The target was a bacterial protein containing a domain like the C-terminal domain of the DNA polymerase III delta subunit. The site lay across two of its helices and the loops beside them, and mixed hydrophobic side chains with polar and charged ones.

Target sequence: MITFIHGDDVVSSRNYFLKQKNDNSITFDAENLSIIELLQSLQGEGLFGNSKSIFIDNLFTQKGVKNLNEITQVLKEKNNADVYIWSNKILGAKVLSEFPRCDSKLFKIPQNIWAFLDGIRPSDSRNVILFHKALNETDPEIVFAMIIRQFRLMIGLLDDSGKSIDEVKRLAPWQKSKFIKQAGLFGTNKLKAVYKKLYEIDKSSKTGTTGLTLSQNIDNLLLEI

Starting design, an 80-residue minibinder: MKKEKVKEIMLELIELLKPYYPKELSEIKKEFESKTPTEIFEALIQVAIKIDEDPNIKKSNKFYKAQFKLLKRFLKAEYQ

The two are predicted to dock like this:
């Protein structure tokens, strides 16, 4: 059985890939992959009748892989091994169609949450619209944490003290420009007022002192800014 | 009195959105008495999402600000 683990969410795909490994796992680097060693691994049986697990990094996304066509044909033949192929990119239909009986685990960065966060602006119904689109893909608790992060970064970039926090230091220049532009729509005083409200929502949610769900509290916040 | 105020706000919001998805909005209007205000809000948001995503509908900043004001009034009437 061949399983492709791929996508642009590299952290998630890599974590999933590594979690599949066990004591019977054999790892190949695509750069140094030997057909003879691969064939031996595919045809061998695990101890006590357990299937072997074979793990290959970037086989179809690494340039200059020796004998790629031969490796592909070997992998398409029936064997007793479970083969996991990790890719740091989204694999296209061209590659996946070569393996019609494969499993594909796609790890994509959710597009709606980024559109929501980067689009937050004063007095605009698109805040709530994009928030609910993000909820189709992401739990409210995660979206809420990302809202807090968005406002913290905007405050940090408008405030002199923001240059001392690690999150600001790690931003690329184009990211800083984006947050500064968004922050300018609000101004420092409004950003700090919203951040205080986010703290109150977080506190009341954790202590159970609110009669509203987290998403309902966020709806109210987004219709107040 | 509270439910009648929420109904008035819903009808204003429906008038704003009606040119684009009249069938869906008609169903929401028919269901007002049998649904909670939260369910009505969520249904109206789904229509708003469809409008926002429709490339054949041109949306002005004036439209989004009108929508914002009505949604805000709806939640204040419901959650107060």
């Amino acid at each position: 059985m061949i399983t492709f683990i791929h996508g642009d969410d590299v952290v998630s795909s890599r974590n999933y890939f590594l979690k599949q490994k066990n004591d019977n796992s054999i790892t190949f680097d695509a750069e140094n992959l030997s057909i003879i060693e691969l064939l031996q691994s595919l045809q061998g049986e695990g101890l006590f009748g357990n299937s072997k697990s074979i793990f290959i990094d970037n086989l179809f996304t690494q340039k200059g892989v020796k004998n790629l066509n031969e490796i592909t044909q070997v992998l398409k033949e029936k064997n007793n091994a479970d083969v996991y192929i990790w890719s740091n990119k989204i694999l296209g239909a061209k590659v996946l169609s070569e393996f019609p009986r494969c499993d594909s685990k796609l790890f994509k960065i959710p597009q709606n949450i980024w559109a929501f966060l980067d689009g937050i602006r004063p007095s605009d119904s698109r805040n709530v619209i994009l928030f609910h689109k993000a909820l189709n893909e992401t739990d409210p608790e995660i979206v809420f944490a990302m809202i807090i992060r968005q406002f913290r970064l905007m405050i940090g970039l408008l405030d002199d003290s923001g240059k001392s926090i690690d999150e600001v230091k790690r931003l690329a220049p184009w990211q800083k420009s984006k947050f500064i532009k968004q922050a300018g729509l609000f101004g420092t005083n409004k950003l700090k007022a919203v951040y205080k409200k986010l703290y109150e929502i977080d506190k009341s949610s954790k202590t159970g002192t609110t009669g509203l769900t987290l998403s309902q509290n966020i709806d109210n916040l987004l219709l107040e800014i | 009195m509270k439910k009648e105020k929420v109904k008035e706000i819903m009808l204003e919001l429906i008038e704003l959105l009606k040119p684009y998805y009249p069938k869906e909005l008609s169903e929401i209007k028919k269901e007002f008495e049998s649904k909670t205000p939260t369910e009505i809000f969520e249904a109206l948001i789904q229509v708003a999402i469809k409008i926002d995503e429709d490339p054949n509908i041109k949306k002005s900043n004036k439209f989004y600000k009108a929508q914002f004001k009505l949604l805000k009034r709806f939640l204040k009437a419901e959650y107060q």

Every structure and binding outcome described here was computed, not measured. Residues numbered up to 80 belong to the binder, and all higher numbers to the target.

The binder's third helix initially lay against the target's Ile129, His132 and Lys133, while its fourth ran from Ser125 and Arg126 past Leu223 to Leu212. Each trial made several substitutions in the template, the best design so far, and was compared with it.

The first trial, D52H+L75Y+E78F, was predicted to bind more tightly than the starting design and became the template. Leu75 had touched Asp219 and Leu223. Tyr75 also reached Gln216 and Asn220 and hydrogen-bonded to Asp219, a plausible fit for a hydroxyl-tipped ring on a partly polar surface. His52 added contact with Arg126, while Phe78 found no steady partner. No single substitution could be credited.

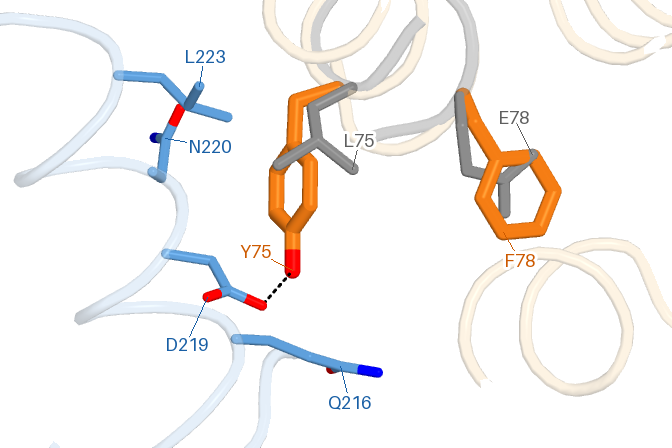
L75Y+E78F near Gln216, Asp219, Asn220 and Leu223, with old side chains gray, new ones orange and target residues blue. Dashes in these pictures mark polar contacts in a single prediction; only those that persist from model to model count as bonds in the text.

With T38S+I45E+I49V+Y75M, the modelled interaction was greatly weakened. Met75 lost Gln216 and Asp219, and the shorter Val49 lost His132. Glu45 hydrogen-bonded to His132 but brought a negative charge close to Asp219, which may have repelled it.

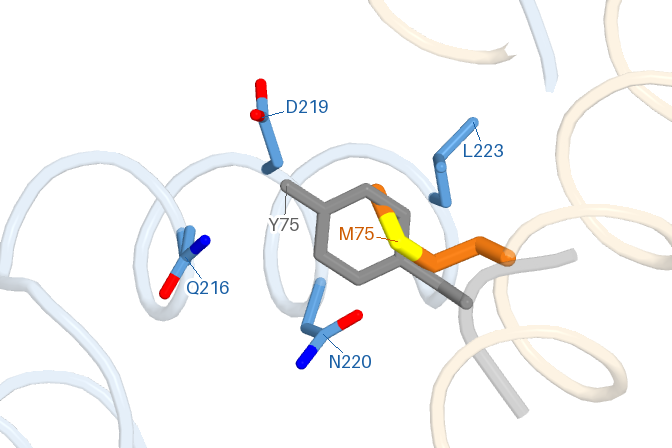
Y75M beside Gln216, Asp219, Asn220 and Leu223.

For F32L+F68L+L71Q, the prediction was much weaker binding. Leu71 had rested against the hydrophobic Val128 and Leu223, and polar Gln71 gave up Val128 while hydrogen-bonding to the Ser125 backbone. Leu68 fell short of Leu223, and position 32 had no steady contact either way.

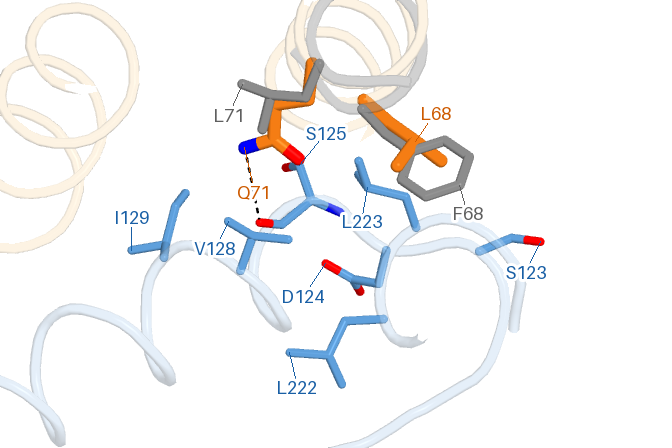
F68L+L71Q with Ser125, Val128 and Leu223.

F41W+N61E+F68L registered little change in computed affinity, so the template stayed. Glu61 formed a salt bridge with Arg126, which Asn61 had only grazed, while Leu68 again lost Leu223 and Trp41 made no steady contact. Unless the salt bridge masked a cost, F68L was probably not the main problem in the previous trial.

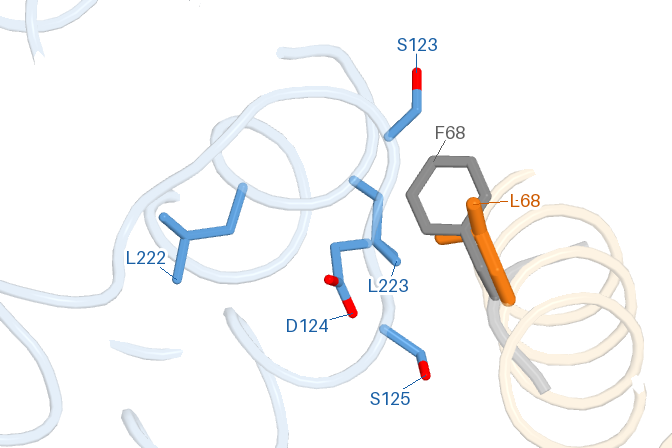
F68L beside Ser123, Asp124, Ser125 and Leu223.

Carrying F41H+I45L+E53K+Y64L, the binder was expected to attach far less firmly. It could not be placed reliably on the target, so its contacts offered no explanation. One suspect was E53K, which put a positive charge where Glu53 had paired with Lys133.

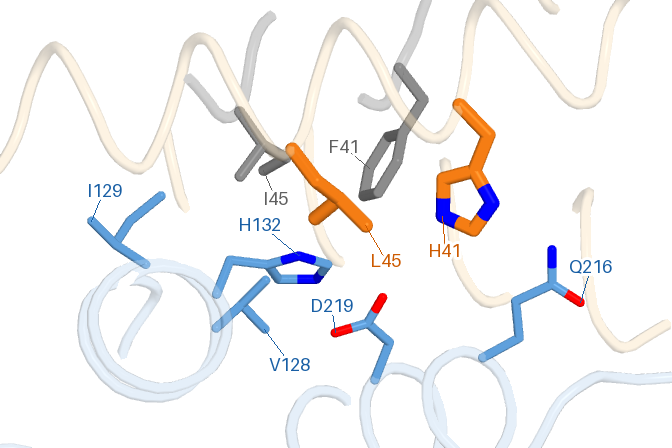
I45L+F41H laid onto the template's pose, near Val128, Ile129, His132 and Asp219.

The I45L+A48G+N61V+Y64L variant was predicted to bind much less tightly. Leu45 still met His132, but Gly48, lacking a side chain, hardly reached Ile129, and His52 and Gln67 lost it too. Leu64 stayed against Arg126 without Tyr64's backbone hydrogen bond to Ser125. Glycine may also have loosened the helix.

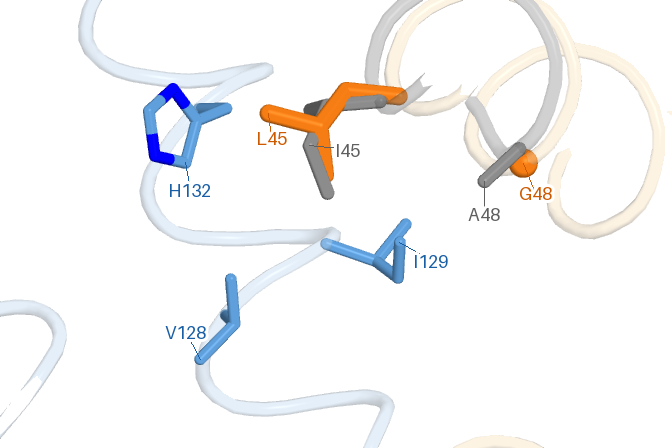
I45L+A48G facing Val128, Ile129 and His132.

In A48Y+Y64Q+Y79W, the computed interaction was sharply weakened. Gln64 lost Arg126 and only brushed Ser125, suggesting again that the tyrosine mattered. Tyr48 still touched Ile129, though its neighbour Ile49 no longer did. Trp79 kept Leu212 but traded Gln216, and a hydrogen bond to it, for contact with Asn220.

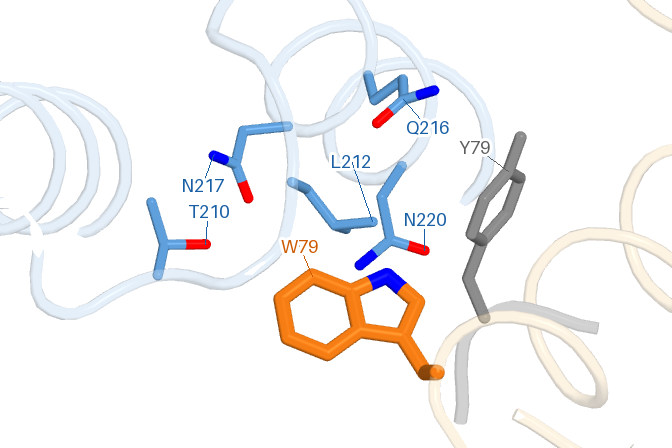
Y79W with Leu212, Gln216 and Asn220.

The forecast for Q46N+I49L+E53P+Y75W was a large drop in binding. Trp75 covered the same residues as tyrosine, with its hydrogen bond moved to Asn220. The clearer losses lay on the third helix: Asn46 lacked glutamine's hydrogen bond to Asn136, Leu49 left His132, and Pro53, a poor helix former, dropped the Lys133 salt bridge.

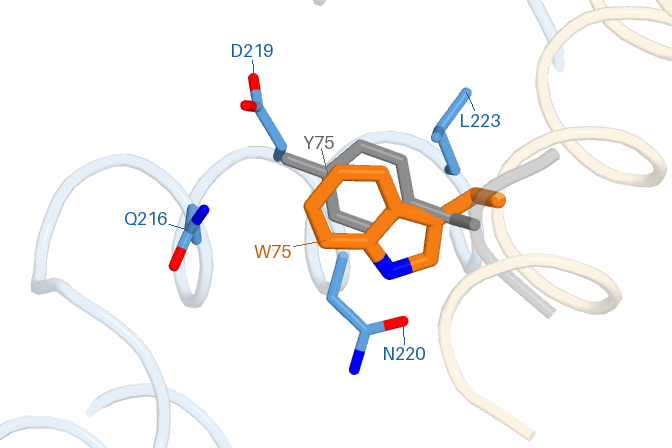
Y75W beside Gln216, Asp219, Asn220 and Leu223.

I45M+E53D+N61E+Y79V brought a predicted gain in affinity and became the new template. Met45 and Asp53 preserved the contacts with His132 and Lys133, and Glu61 paired with Arg126. The smaller Val79 kept only Leu212, perhaps making room, since Phe78 now settled against Leu212 and Gln216, and Thr38 hydrogen-bonded to Gln216. N61E had already appeared in a neutral trial, so the salt bridge alone might not explain the gain.

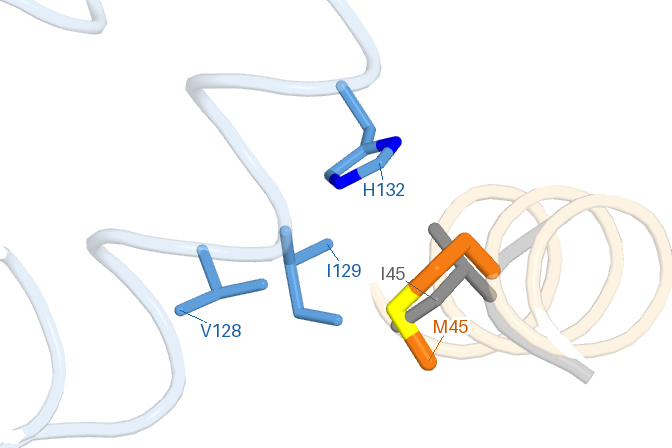
I45M facing Val128, Ile129 and His132.

Carrying F41Y+I49L+F68A+L71F, the binder was expected to hold less firmly. Leu49 retained isoleucine's partners this time, and Tyr41 stayed peripheral. Ala68 kept only Ser125 from the surface phenylalanine had covered, and the bulkier Phe71 swapped Val128 for Ile129. Tyr64's backbone hydrogen bond also disappeared.

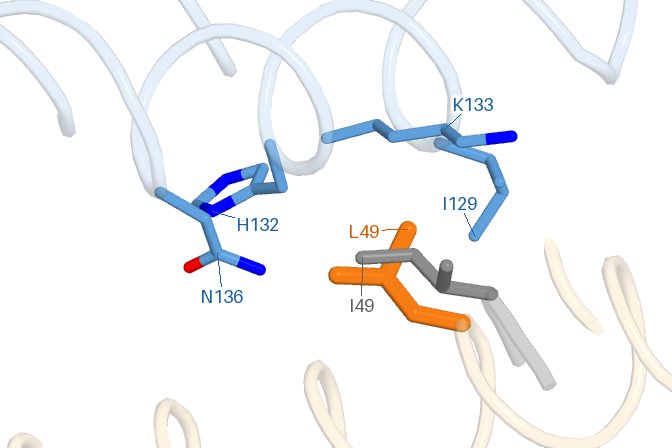
I49L with Ile129, His132, Lys133 and Asn136.

T38A+M45F+E61Q+F78M was predicted to bind far less tightly. Phe45 spread onto Val128 and Ile129, but Ala48 and Ile49 lost Ile129, possibly crowded out. Ala38 could not hydrogen-bond to Gln216, Met78 had no steady contact, and Gln61 reduced the Arg126 salt bridge to a hydrogen bond.

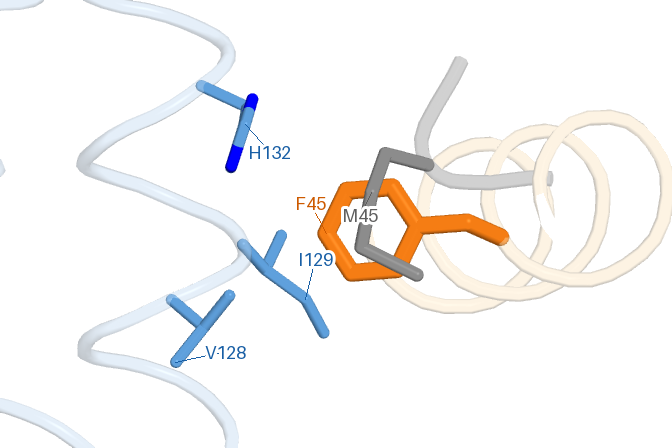
M45F facing Val128, Ile129 and His132.

With F41K+I49E+Y75S, the modelled interaction was severely weakened. Ser75 hydrogen-bonded to Asn220 but offered none of the ring's packing. Glu49 lost His132, as did Met45, so shrinking one side chain and charging another appeared to loosen both helices' hold.

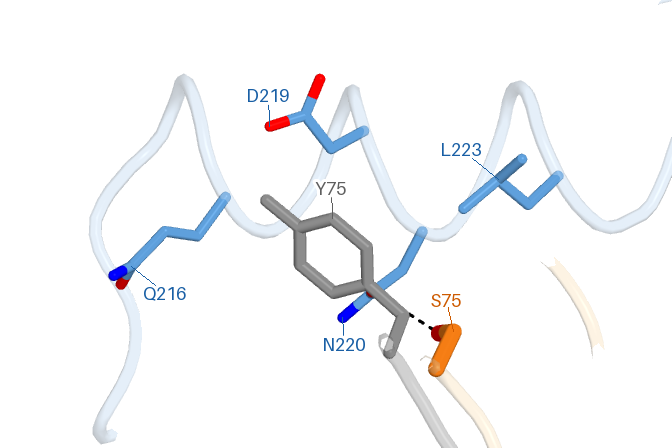
Y75S beside Gln216, Asp219, Asn220 and Leu223.

For M45L+I49Y+F78R, predicted binding fell steeply. Leu45 kept His132, but Tyr49 did not. Arg78 lost Leu212 and merely skimmed Gln216, perhaps a poor match for a spot the aromatic ring had covered. The hydrogen bonds from Thr38 and Gln46 went as well.

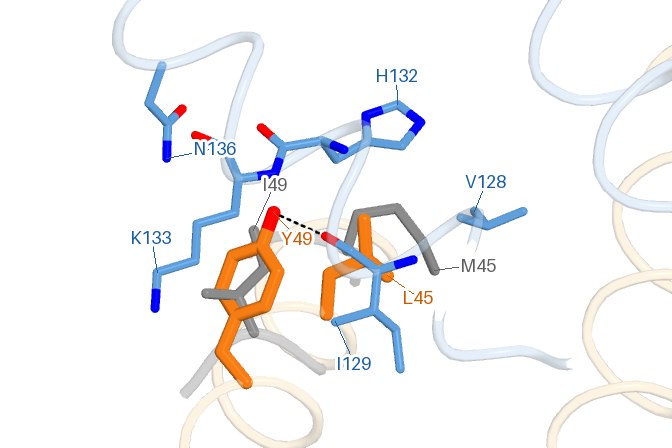
I49Y+M45L with Ile129, His132 and Lys133.

T38I+F68N+Y75E+F78V showed a large loss of computed affinity. Glu75 placed a negative charge beside Asp219, where tyrosine had made a hydrogen bond. Val78 lost its partners, Ile38 lacked threonine's hydroxyl for Gln216, and Asn68 engaged only Ser125.

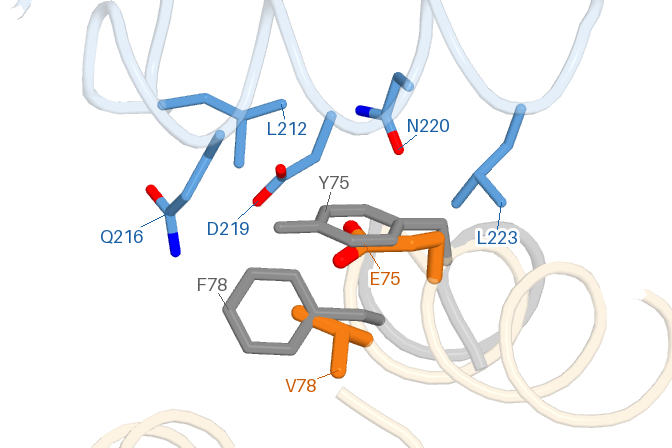
Y75E+F78V near Leu212, Gln216, Asp219 and Leu223.

Carrying A48S+Q67I+F68Q, the binder was expected to attach about as firmly as the template, which was retained. Gln68 still lay along the Ser123–Ser125 stretch and hydrogen-bonded to the backbone of Ser125 and Leu223, apparently standing in for the ring. The small Ser48 kept Ile129, while Ile67 lost both Ile129 and glutamine's hydrogen bond to Ser125.

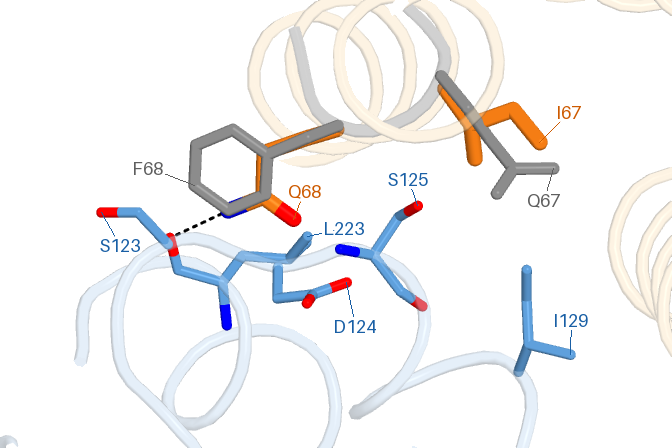
F68Q+Q67I with Ser123, Asp124, Ser125, Ile129 and Leu223.

Q67L+F68L+L71M was also predicted to bind about as well as the template and did not replace it. Met71 preserved the hydrophobic contacts with Val128 and Leu223, and Leu68 kept all its partners but Leu223. Leu67 touched Ser125 and Ile129 without a hydrogen bond, further suggesting that this bond was dispensable.

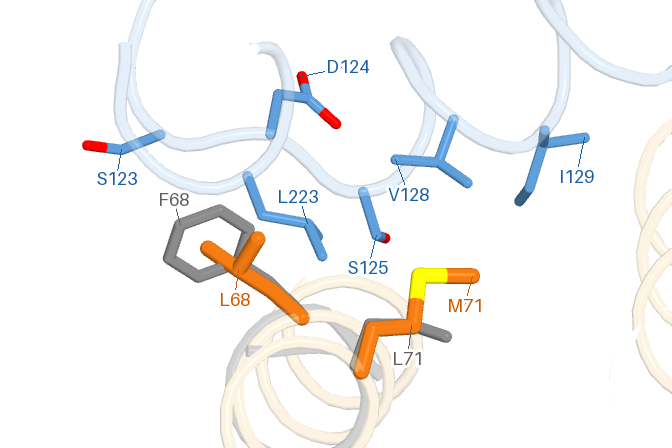
F68L+L71M with Ser125, Val128 and Leu223.

In E61N+F68Y+L71K, the computed interaction was weakened. Tyr68 kept phenylalanine's contacts and added a hydrogen bond to the Leu223 backbone. The likelier costs were Asn61, which gave up the Arg126 salt bridge, and Lys71, which lost Val128 and put a charge at a hydrophobic spot.

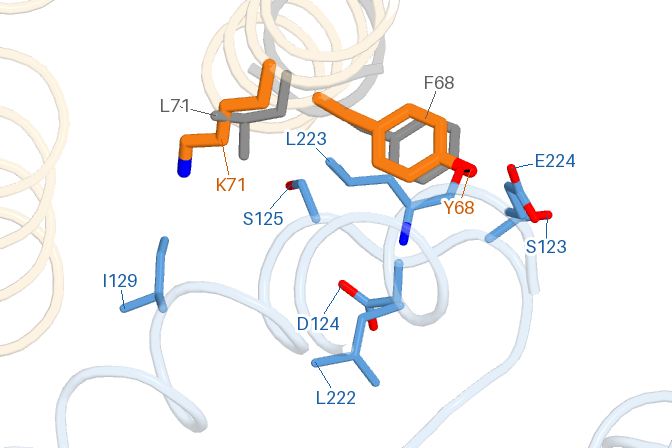
F68Y+L71K with Ser123, Asp124, Ser125 and Leu223.

The prediction for I49W+E61N+F68L+F78Y was far weaker binding, and the binder shifted on the target. The large Trp49 hydrogen-bonded to His132 and reached Val128 but left Lys133. Asn61 lost Arg126, Leu68 was scarcely in contact, and Tyr78 moved from Gln216 toward Gly211. The new contacts apparently did not repay those lost.

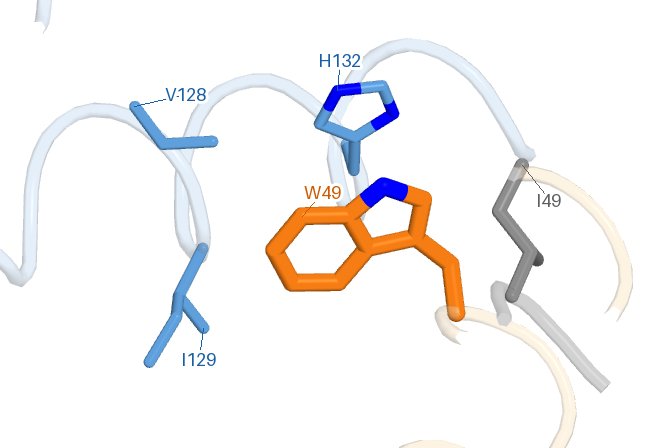
I49W near Val128, Ile129 and His132, with the old binder laid onto the new pose.

The best design overall came from the ninth trial and carried I45M+D52H+E53D+N61E+L75Y+E78F+Y79V. It was predicted to bind far better than the starting design, with a confidently modelled interface.

Final design: MKKEKVKEIMLELIELLKPYYPKELSEIKKEFESKTPTEIFEALMQVAIKIHDDPNIKKSEKFYKAQFKLLKRFYKAFVQ

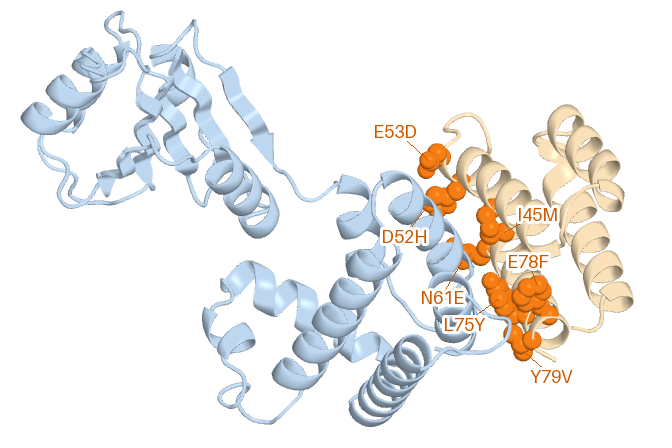
The final complex, with the target pale blue, the binder pale orange and the side chains that differ from the start as orange spheres.

The predictions favored a binder that covered the target's hydrophobic residues with well-sized side chains and paired with the charges around them, although no substitution was tested alone. On the third helix, that meant Met45 against His132, a small residue at 48 beside Ile129, Ile49 spanning Ile129, His132 and Lys133, and His52 by Arg126. On the fourth, it meant Tyr64 at Ser125 and Arg126, leucine or methionine at 71 for Val128 and Leu223, Tyr75 at Asp219, and Phe78 with Val79 by Leu212. Every variant that replaced Ile49, Tyr64, Tyr75 or Phe78 was predicted to bind less well.

Around this core, the models favored acidic residues at 53 and 61 for Lys133 and Arg126, Lys72 for Glu224, and hydrogen bonds from Thr38 to Gln216 and Gln46 to Asn136. Positions 67 and 68 were more forgiving, with leucine or glutamine tolerated at 68. The predictions argued against negative charge near Asp219, lysine or proline at 53, polar side chains at 71, and extra bulk at 45, 48 or 49.